The target is UPF0342 protein LVIS_1488, from Lactobacillaceae.

Target sequence: MADKMQALGAQLTQALQETDEFKALKAAFATMKEDDATYKLFKRFQQIQMDLQQKQMAGQQVTDDEMSRARDVADQVAKIEAVKTLMDAERGVNALLNQLNQTITQPIQDIYAG

Starting nanobody, numbered sequentially along the chain: QLQLQESGPGLVKPSETLSLTCTVSGGSINSWNNYWGWIRQPPGKGLEWIGHIYNVENTDYNPSLENRVTISVDTSKNQFSLKLSSVTAADTAVYYCARSGLGSIFLPHRGQGTLVTVSS

The predicted pose of the binder on its target:
Amino acid sequence: MADKMQALGAQLTQALQETDEFKALKAAFATMKEDDATYKLFKRFQQIQMDLQQKQMAGQQVTDDEMSRARDVADQVAKIEAVKTLMDAERGVNALLNQLNQTITQPIQDIYAG
Amino acid sequence: QLQLQESGPGLVKPSETLSLTCTVSGGSINSWNNYWGWIRQPPGKGLEWIGHIYNVENTDYNPSLENRVTISVDTSKNQFSLKLSSVTAADTAVYYCARSGLGSIFLPHRGQGTLVTVSS
């Protein structure tokens, strides 16, 4: 029943927040945000990501100059130690979600495997 | 649609170098906010992140493996590779290549996986 799935989803959300992986992500983001210059660069990175995705969905070309500037920002942000810590924490949460998705979807894959 | 496919030998002798290639199709390896990575799952164990490469040349490796790991990109072939040196039976695992991005934790694109067995 869809209602049961929604209830289990709410329990999963609560359980996720109790994990060391989620707590590490939350702490890493807070630490990055404490440095105003780093936080502003990260937000600029996020805006570029959204702008490029929107162009691609609209069928618009991303110019070589736009891509070069985007890569320069990505390179700058990725070298910051606080951002590397954030990426490590994101990887931890992503591993949890990937494992959960594999568990949840395995029965679907089993149907097609015969 | 972006797809990743692992290739390489399924059997590697102890002390030799495990070498795998991931072919990327449906998108450019040289694109924005793409972290091209390797993960593995030893039999009966959880997933272990090996490392990734971004912007063609920037690498981060799992500290437990970093002395034995090299990840590189060949943009002309739209491929990236893993070399893991000095393998032992502990390196027997299913190896997956994967694509991720900073701030995009919900969309792990990965290949189907390839079993690499380290055995004499």
């Amino acid at each position: 029943m869809a209602d049961k799935m929604q209830a289990l989803g709410a329990q999963l959300t609560q359980a996720l927040q109790e994990t060391d992986e989620f707590k590490a992500l939350k702490a890493a983001f807070a630490t990055m945000k404490e440095d105003d210059a780093t936080y502003k660069l990260f937000k600029r990175f996020q805006q570029i990501q959204m702008d490029l995705q929107q162009k691609q969905m609209a069928g618009q070309q991303v110019t070589d100059d736009e891509m070069s500037r985007a890569r320069d920002v990505a390179d700058q942000v990725a070298k910051i130690e606080a951002v590397k810590t954030l990426m490590d924490a994101e990887r931890g949460v992503n591993a949890l979600l990937n494992q959960l998705n594999q568990t949840i979807t395995q029965p679907i894959q089993d149907i097609y495997a015969g | 649609q972006l797809q990743l496919q692992e290739s390489g030998p399924g059997l590697v002798k102890p002390s030799e170098t495990l070498s795998l290639t991931c072919t990327v199709s449906g998108g450019s390896i040289n694109s924005w906010n793409n972290y091209w990575g390797w993960i593995r799952q030893p039999p009966g164990k959880g997933l272990e992140w090996i490392g990734h490469i971004y912007n063609v040349e920037n690498t981060d490796y799992n500290p437990s493996l970093e002395n034995r790991v090299t990840i590189s990109v060949d943009t002309s072939k739209n491929q990236f590779s893993l070399k893991l040196s000095s393998v032992t039976a502990a390196d027997t695992a299913v190896y997956y290549c994967a694509r991720s991005g900073l701030g995009s934790i919900f969309l792990p694109h990965r290949g189907q996986g390839t079993l690499v067995t380290v055995s004499s």

All structures and outcomes here come from computation, not from experiment.

## Step 1: Asn55 and Gly103

Should the binder carry Asn55 to Gly in CDR2 and Gly103 to Tyr in CDR3, its predicted affinity falls. Neither version has a reliable placement on the target, so contacts cannot explain why. The starting nanobody remains the working design.

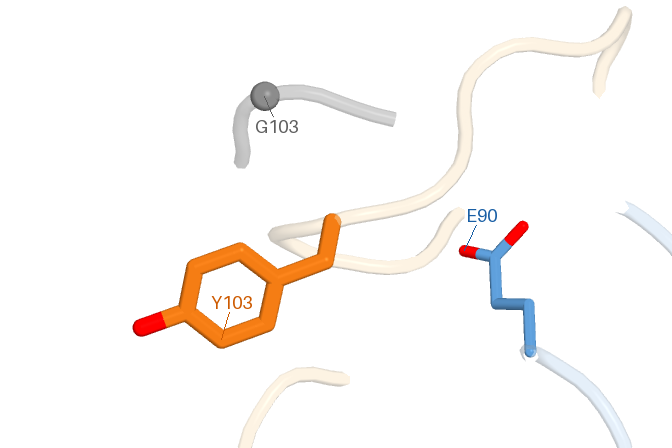
Gly103 to Tyr near target Glu90, old binder overlaid on the new pose, with the old residue gray, the new orange and the target blue. These views use one predicted model apiece and draw its polar contacts as dashes; a bond that most other predictions lack is treated as absent in the text.

## Step 2: Asn33

For the Asn33 to Gly variant in CDR1, modelled binding is worse. A polar side chain goes, but its partners, if any, are uncertain.

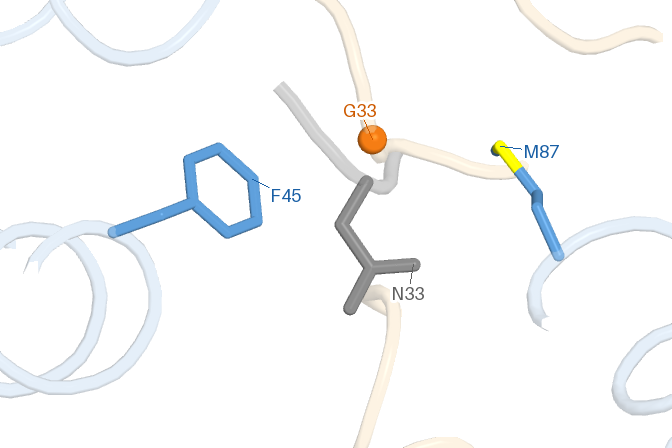
Asn33 to Gly near target Phe45 and Met87, old binder overlaid on the new pose.

## Step 3: Asn30 and Trp32

With Asn30 to Trp and Trp32 to Ile in CDR1, the target is predicted to be engaged less well than by the working design. The aromatic bulk shifts along the loop, but neither mutation can be blamed alone.

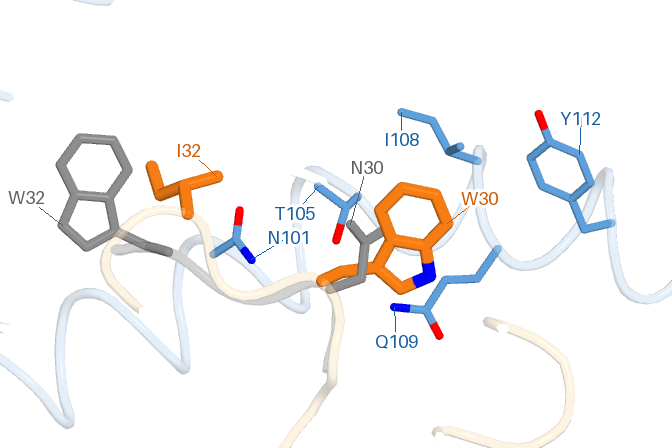
Asn30 to Trp and Trp32 to Ile near target Ile108 and Tyr112, old binder overlaid.

## Step 4: Leu102

Under Leu102 to Tyr in CDR3, computed affinity moves downward. A larger, aromatic side chain replaces a branched one, and the binding geometry stays unresolved.

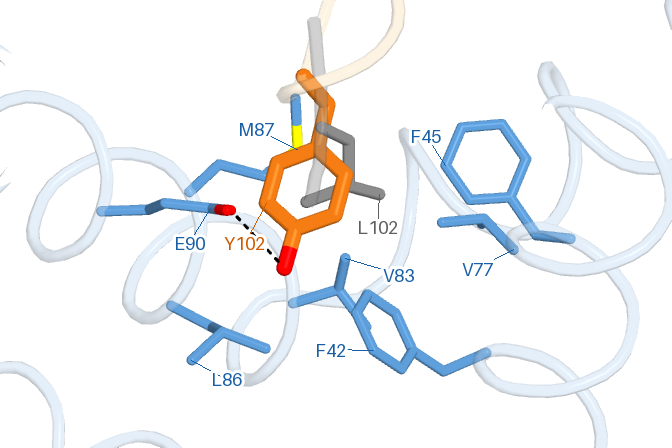
Leu102 to Tyr among target Phe42, Phe45 and Met87.

## Step 5: Leu102 and Gly103

Leu102 to Tyr with Gly103 to His is expected to leave the binder holding less tightly. Two neighbouring rings in CDR3 bring no dependable pose.

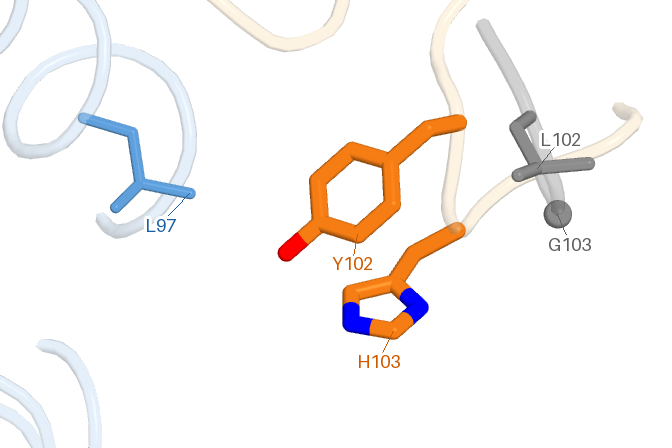
Leu102 to Tyr and Gly103 to His near target Leu97, old binder overlaid.

## Step 6: Asn30

Should CDR1 carry Asn30 to Tyr, predicted affinity drops. A small amide becomes a bulky ring, with no trustworthy contacts to interpret.

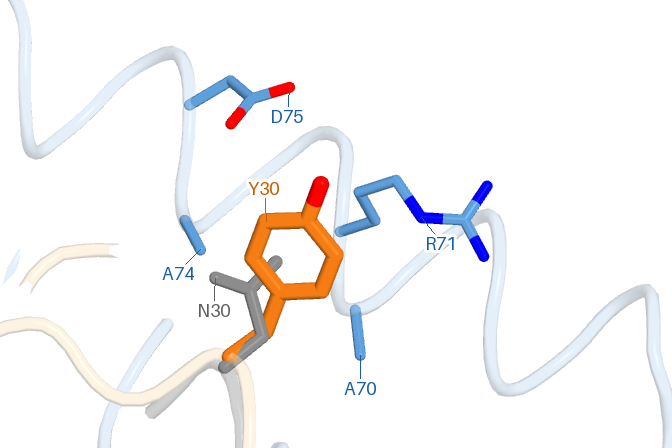
Asn30 to Tyr near target Arg71 and Asp75, old binder overlaid.

## Step 7: Tyr54 and Gly103

For the variant with Tyr54 to Met in CDR2 and Gly103 to Arg in CDR3, modelled binding weakens. One loop loses a ring and the other gains a charge, but where they sit on the target is unclear.

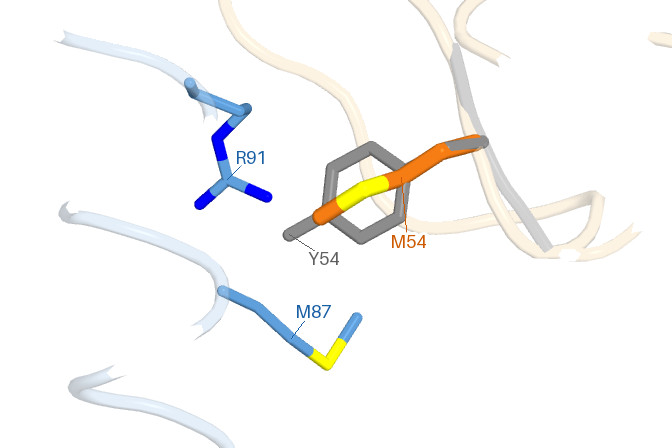
Tyr54 to Met near target Met87 and Arg91, old binder overlaid.

## Step 8: Leu102

With Leu102 to His in place, predicted engagement is poorer. The position becomes more polar and the pose remains unsettled. No mutation so far is carried forward.

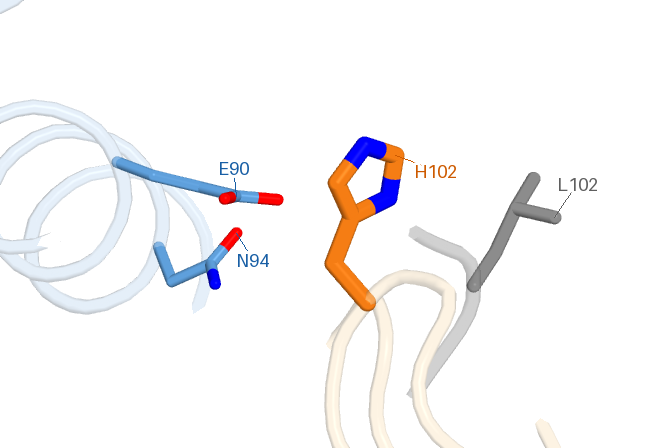
Leu102 to His near target Glu90 and Asn94, old binder overlaid.

## Step 9: Ser100

Under Ser100 to Glu in CDR3, computed affinity moves upward. The binder now takes a well-defined pose, with Glu100 forming a salt bridge to target Arg91. Glutamate has the reach and negative charge that serine lacks, and plausibly anchors the loop to this helix. Glu100 enters the working design.

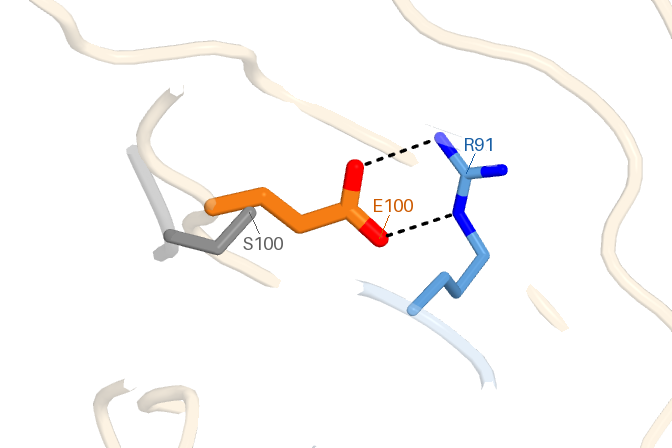
Ser100 to Glu beside target Arg91.

## Step 10: Ile105

Ile105 to Val in CDR3 is expected to leave binding about as tight. Isoleucine rests against target Glu90 and Asn94, and valine against Glu90 and Val93, so either branched side chain seems to serve. The working design keeps isoleucine.

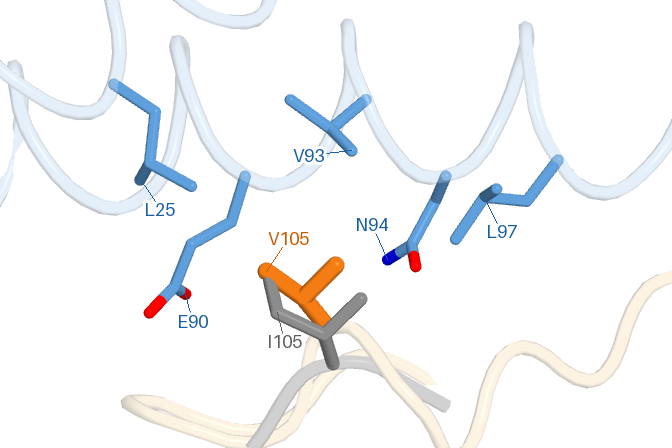
Ile105 to Val beside target Glu90, Val93 and Asn94.

## Step 11: Gly101 and Phe106

Should CDR3 carry Gly101 to Lys and Phe106 to Asp, predicted affinity rises. Both before and after, position 101 only grazes target Met87 and Glu90, and position 106 only brushes target Asn94, so their own contacts do not explain the gain.

Elsewhere, binder Tyr54 gains a hydrogen bond to target Asp75, and binder Ile105 settles against target Val93, suggesting an indirect effect on the fit. Both mutations are kept, their separate shares unknown.

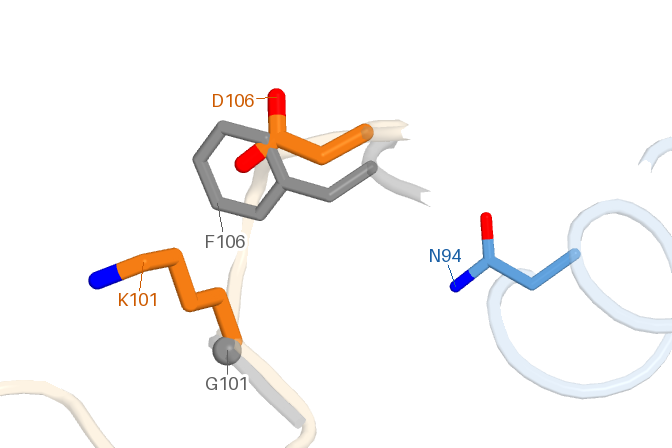
Gly101 to Lys and Phe106 to Asp with target Asn94.

## Step 12: Gly103

For the Gly103 to Tyr variant, modelled binding is far worse. The glycine backbone hydrogen-bonds to target Glu90, whereas with tyrosine the binder has no reliable pose. The loop may lie too close to the target to admit a ring. Glycine stays.

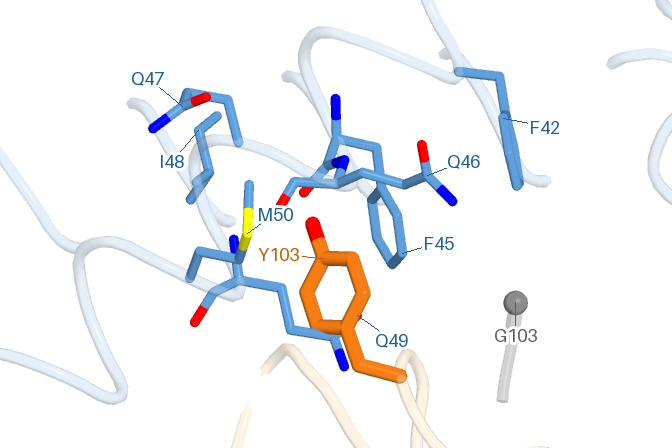
Gly103 to Tyr near target Phe42, Phe45 and Gln46, with the variant laid onto the earlier pose.

## Step 13: Gly103

With Gly103 to Leu in place, the target is predicted to be engaged far less well than by the working design. Leucine keeps the backbone bond to target Glu90 and meets target Phe42, while binder Leu107 reaches target Leu97. However, binder Leu102 loses target Val77, and binder Ile105 loses target Glu90 and Val93. A bulky side chain here apparently unseats its neighbours, and the mutation is dropped.

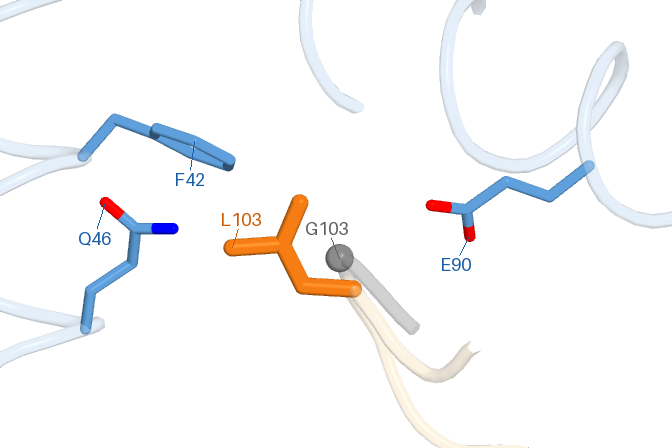
Gly103 to Leu beside target Phe42, Gln46 and Glu90.

## Step 14: Tyr54 and Leu102

Under Tyr54 to Met and Leu102 to Met, computed affinity declines. Met54 still lies against target Ala78 but lacks tyrosine's hydrogen bond to target Asp75. Leu102 nestles among target Phe42, Phe45, Val77, Val83 and Met87, and methionine there trades Phe42 for Ala78. Binder Leu107 gains target Leu97. The missing bond, the altered packing or both could be responsible, and neither mutation is kept.

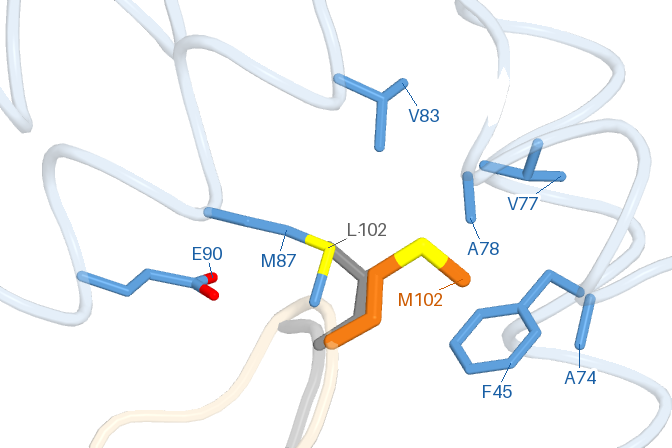
Leu102 to Met among target Phe45, Val77, Ala78, Val83 and Met87.

## Step 15: Trp32 and Ile105

Trp32 to Val with Ile105 to Gln is expected to loosen binding. Tryptophan spans target Phe45, Ile48, Gln49, Leu52, Ala70 and Ala74, while the smaller valine meets Met67, Ala70 and Arg71. Ile105 lies against target Leu25, Glu90, Val93 and Asn94, whereas glutamine finds no lasting partner.

Binder Asp60 also loses its salt bridge to target Lys84, and new packing by binder Asn33, Leu47 and Arg110 does not compensate. Reduced hydrophobic coverage at either mutated site is a likely cause. The working design is unchanged.

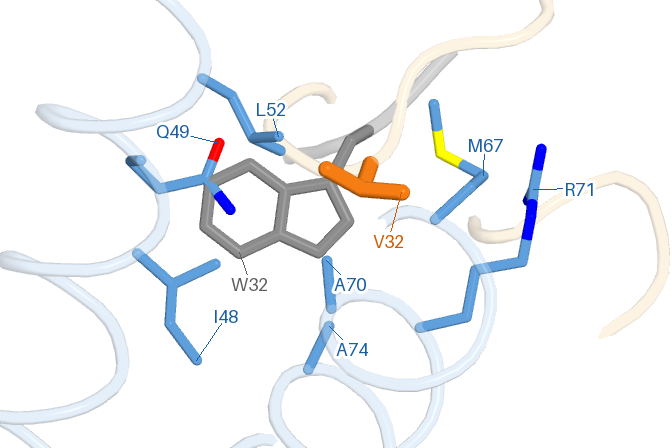
Trp32 to Val among target Ile48, Leu52, Met67, Ala70 and Arg71.

## Step 16: Leu102

Should the binder carry Leu102 to Trp, predicted affinity falls steeply. Leucine fits the hydrophobic pocket around target Phe42, Val77 and Met87, but with tryptophan the pose becomes uncertain. Since tyrosine and histidine also fare worse, the pocket seems to prefer a compact aliphatic side chain. Leucine stays.

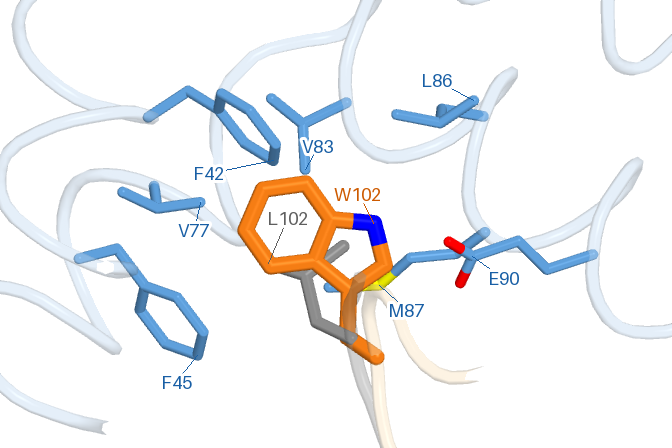
Leu102 to Trp among target Phe42, Phe45, Val77 and Met87.

## Step 17: Asp60

For the Asp60 to Gln variant in CDR2, modelled binding improves. Aspartate lies against target Lys84 in a salt bridge, whereas the longer, neutral glutamine hydrogen-bonds to the backbone of target Ala78.

Binder Tyr35 now meets that alanine too, binder Trp32 reaches target Met67, and the backbone of binder Ser31 bonds to target Arg71, though binder Asn33 loses target Phe45. Giving up the charge pair may let the binder seat itself better. Gln60 is carried forward.

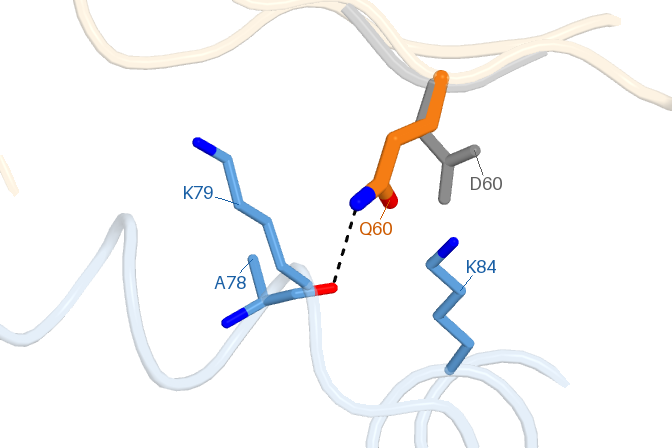
Asp60 to Gln beside target Ala78, Lys79 and Lys84.

## Step 18: Asn33 and Pro108

With Asn33 to Gly in CDR1 and Pro108 to Gly in CDR3, the target is predicted to be engaged better than by the working design. Yet both positions give up contacts: Asn33's hydrogen bond to target Gln49 and Pro108's packing against target Asn94 and Asn98 dwindle to glancing touches.

Binder Trp32 gains a hydrogen bond to the backbone of target Ala70, while binder Tyr35 and Leu102 reach target Phe45 and Leu86, respectively. Binder Ser31 and Asn55 each lose a bond to target Arg71, and binder Arg110 leaves target Asn98.

Added flexibility may let the hydrophobic side chains settle more deeply. Asn33 to Gly alone is unfavorable in the starting nanobody, so any benefit may depend on context or come from Gly108. Both mutations are kept.

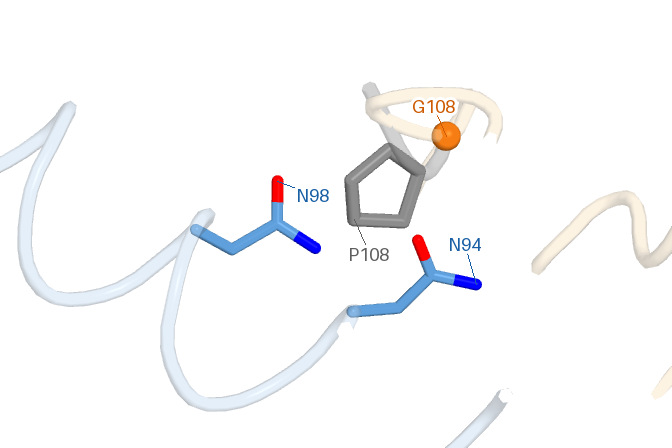
Pro108 to Gly beside target Asn94 and Asn98.

## The resulting design

The best design of the series carries Gly33, Gln60, Glu100, Lys101, Asp106 and Gly108, and is predicted to bind far better than the start.

Final sequence: QLQLQESGPGLVKPSETLSLTCTVSGGSINSWGNYWGWIRQPPGKGLEWIGHIYNVENTQYNPSLENRVTISVDTSKNQFSLKLSSVTAADTAVYYCAREKLGSIDLGHRGQGTLVTVSS

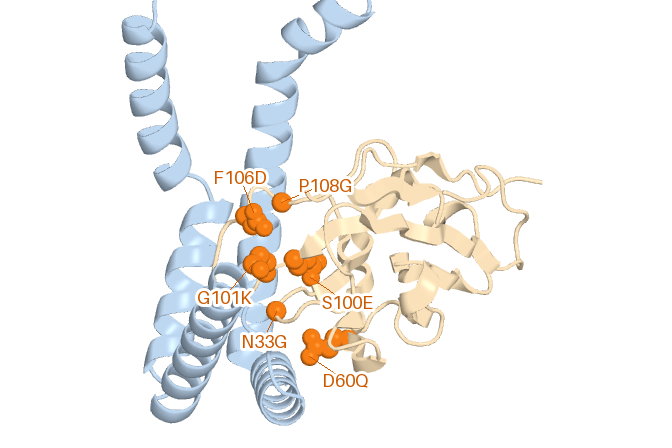
The whole final complex, target pale blue and binder pale orange, with side chains that differ from the start as orange spheres.

On this helical surface, the predictions favor two hydrophobic anchors: a broad aromatic at binder position 32, lying between target Phe45, Leu52 and Ala70, and leucine at 102, in the pocket lined by target Phe42, Val77, Val83 and Met87. Binder Tyr35 and a branched hydrophobic residue at 105 extend that packing.

Around this core, they favor glutamate at binder position 100 to pair with target Arg91, and glutamine at 60 to reach the backbone of target Ala78. Binder Tyr54 and Asn58 supply hydrogen bonds to target Asp75, as binder Asn30 does to target Arg71. Position 103 does best as glycine, its backbone bonded to target Glu90. The predictions argue against bulk at 103, rings at 102, and shrinking Trp32 while making position 105 polar.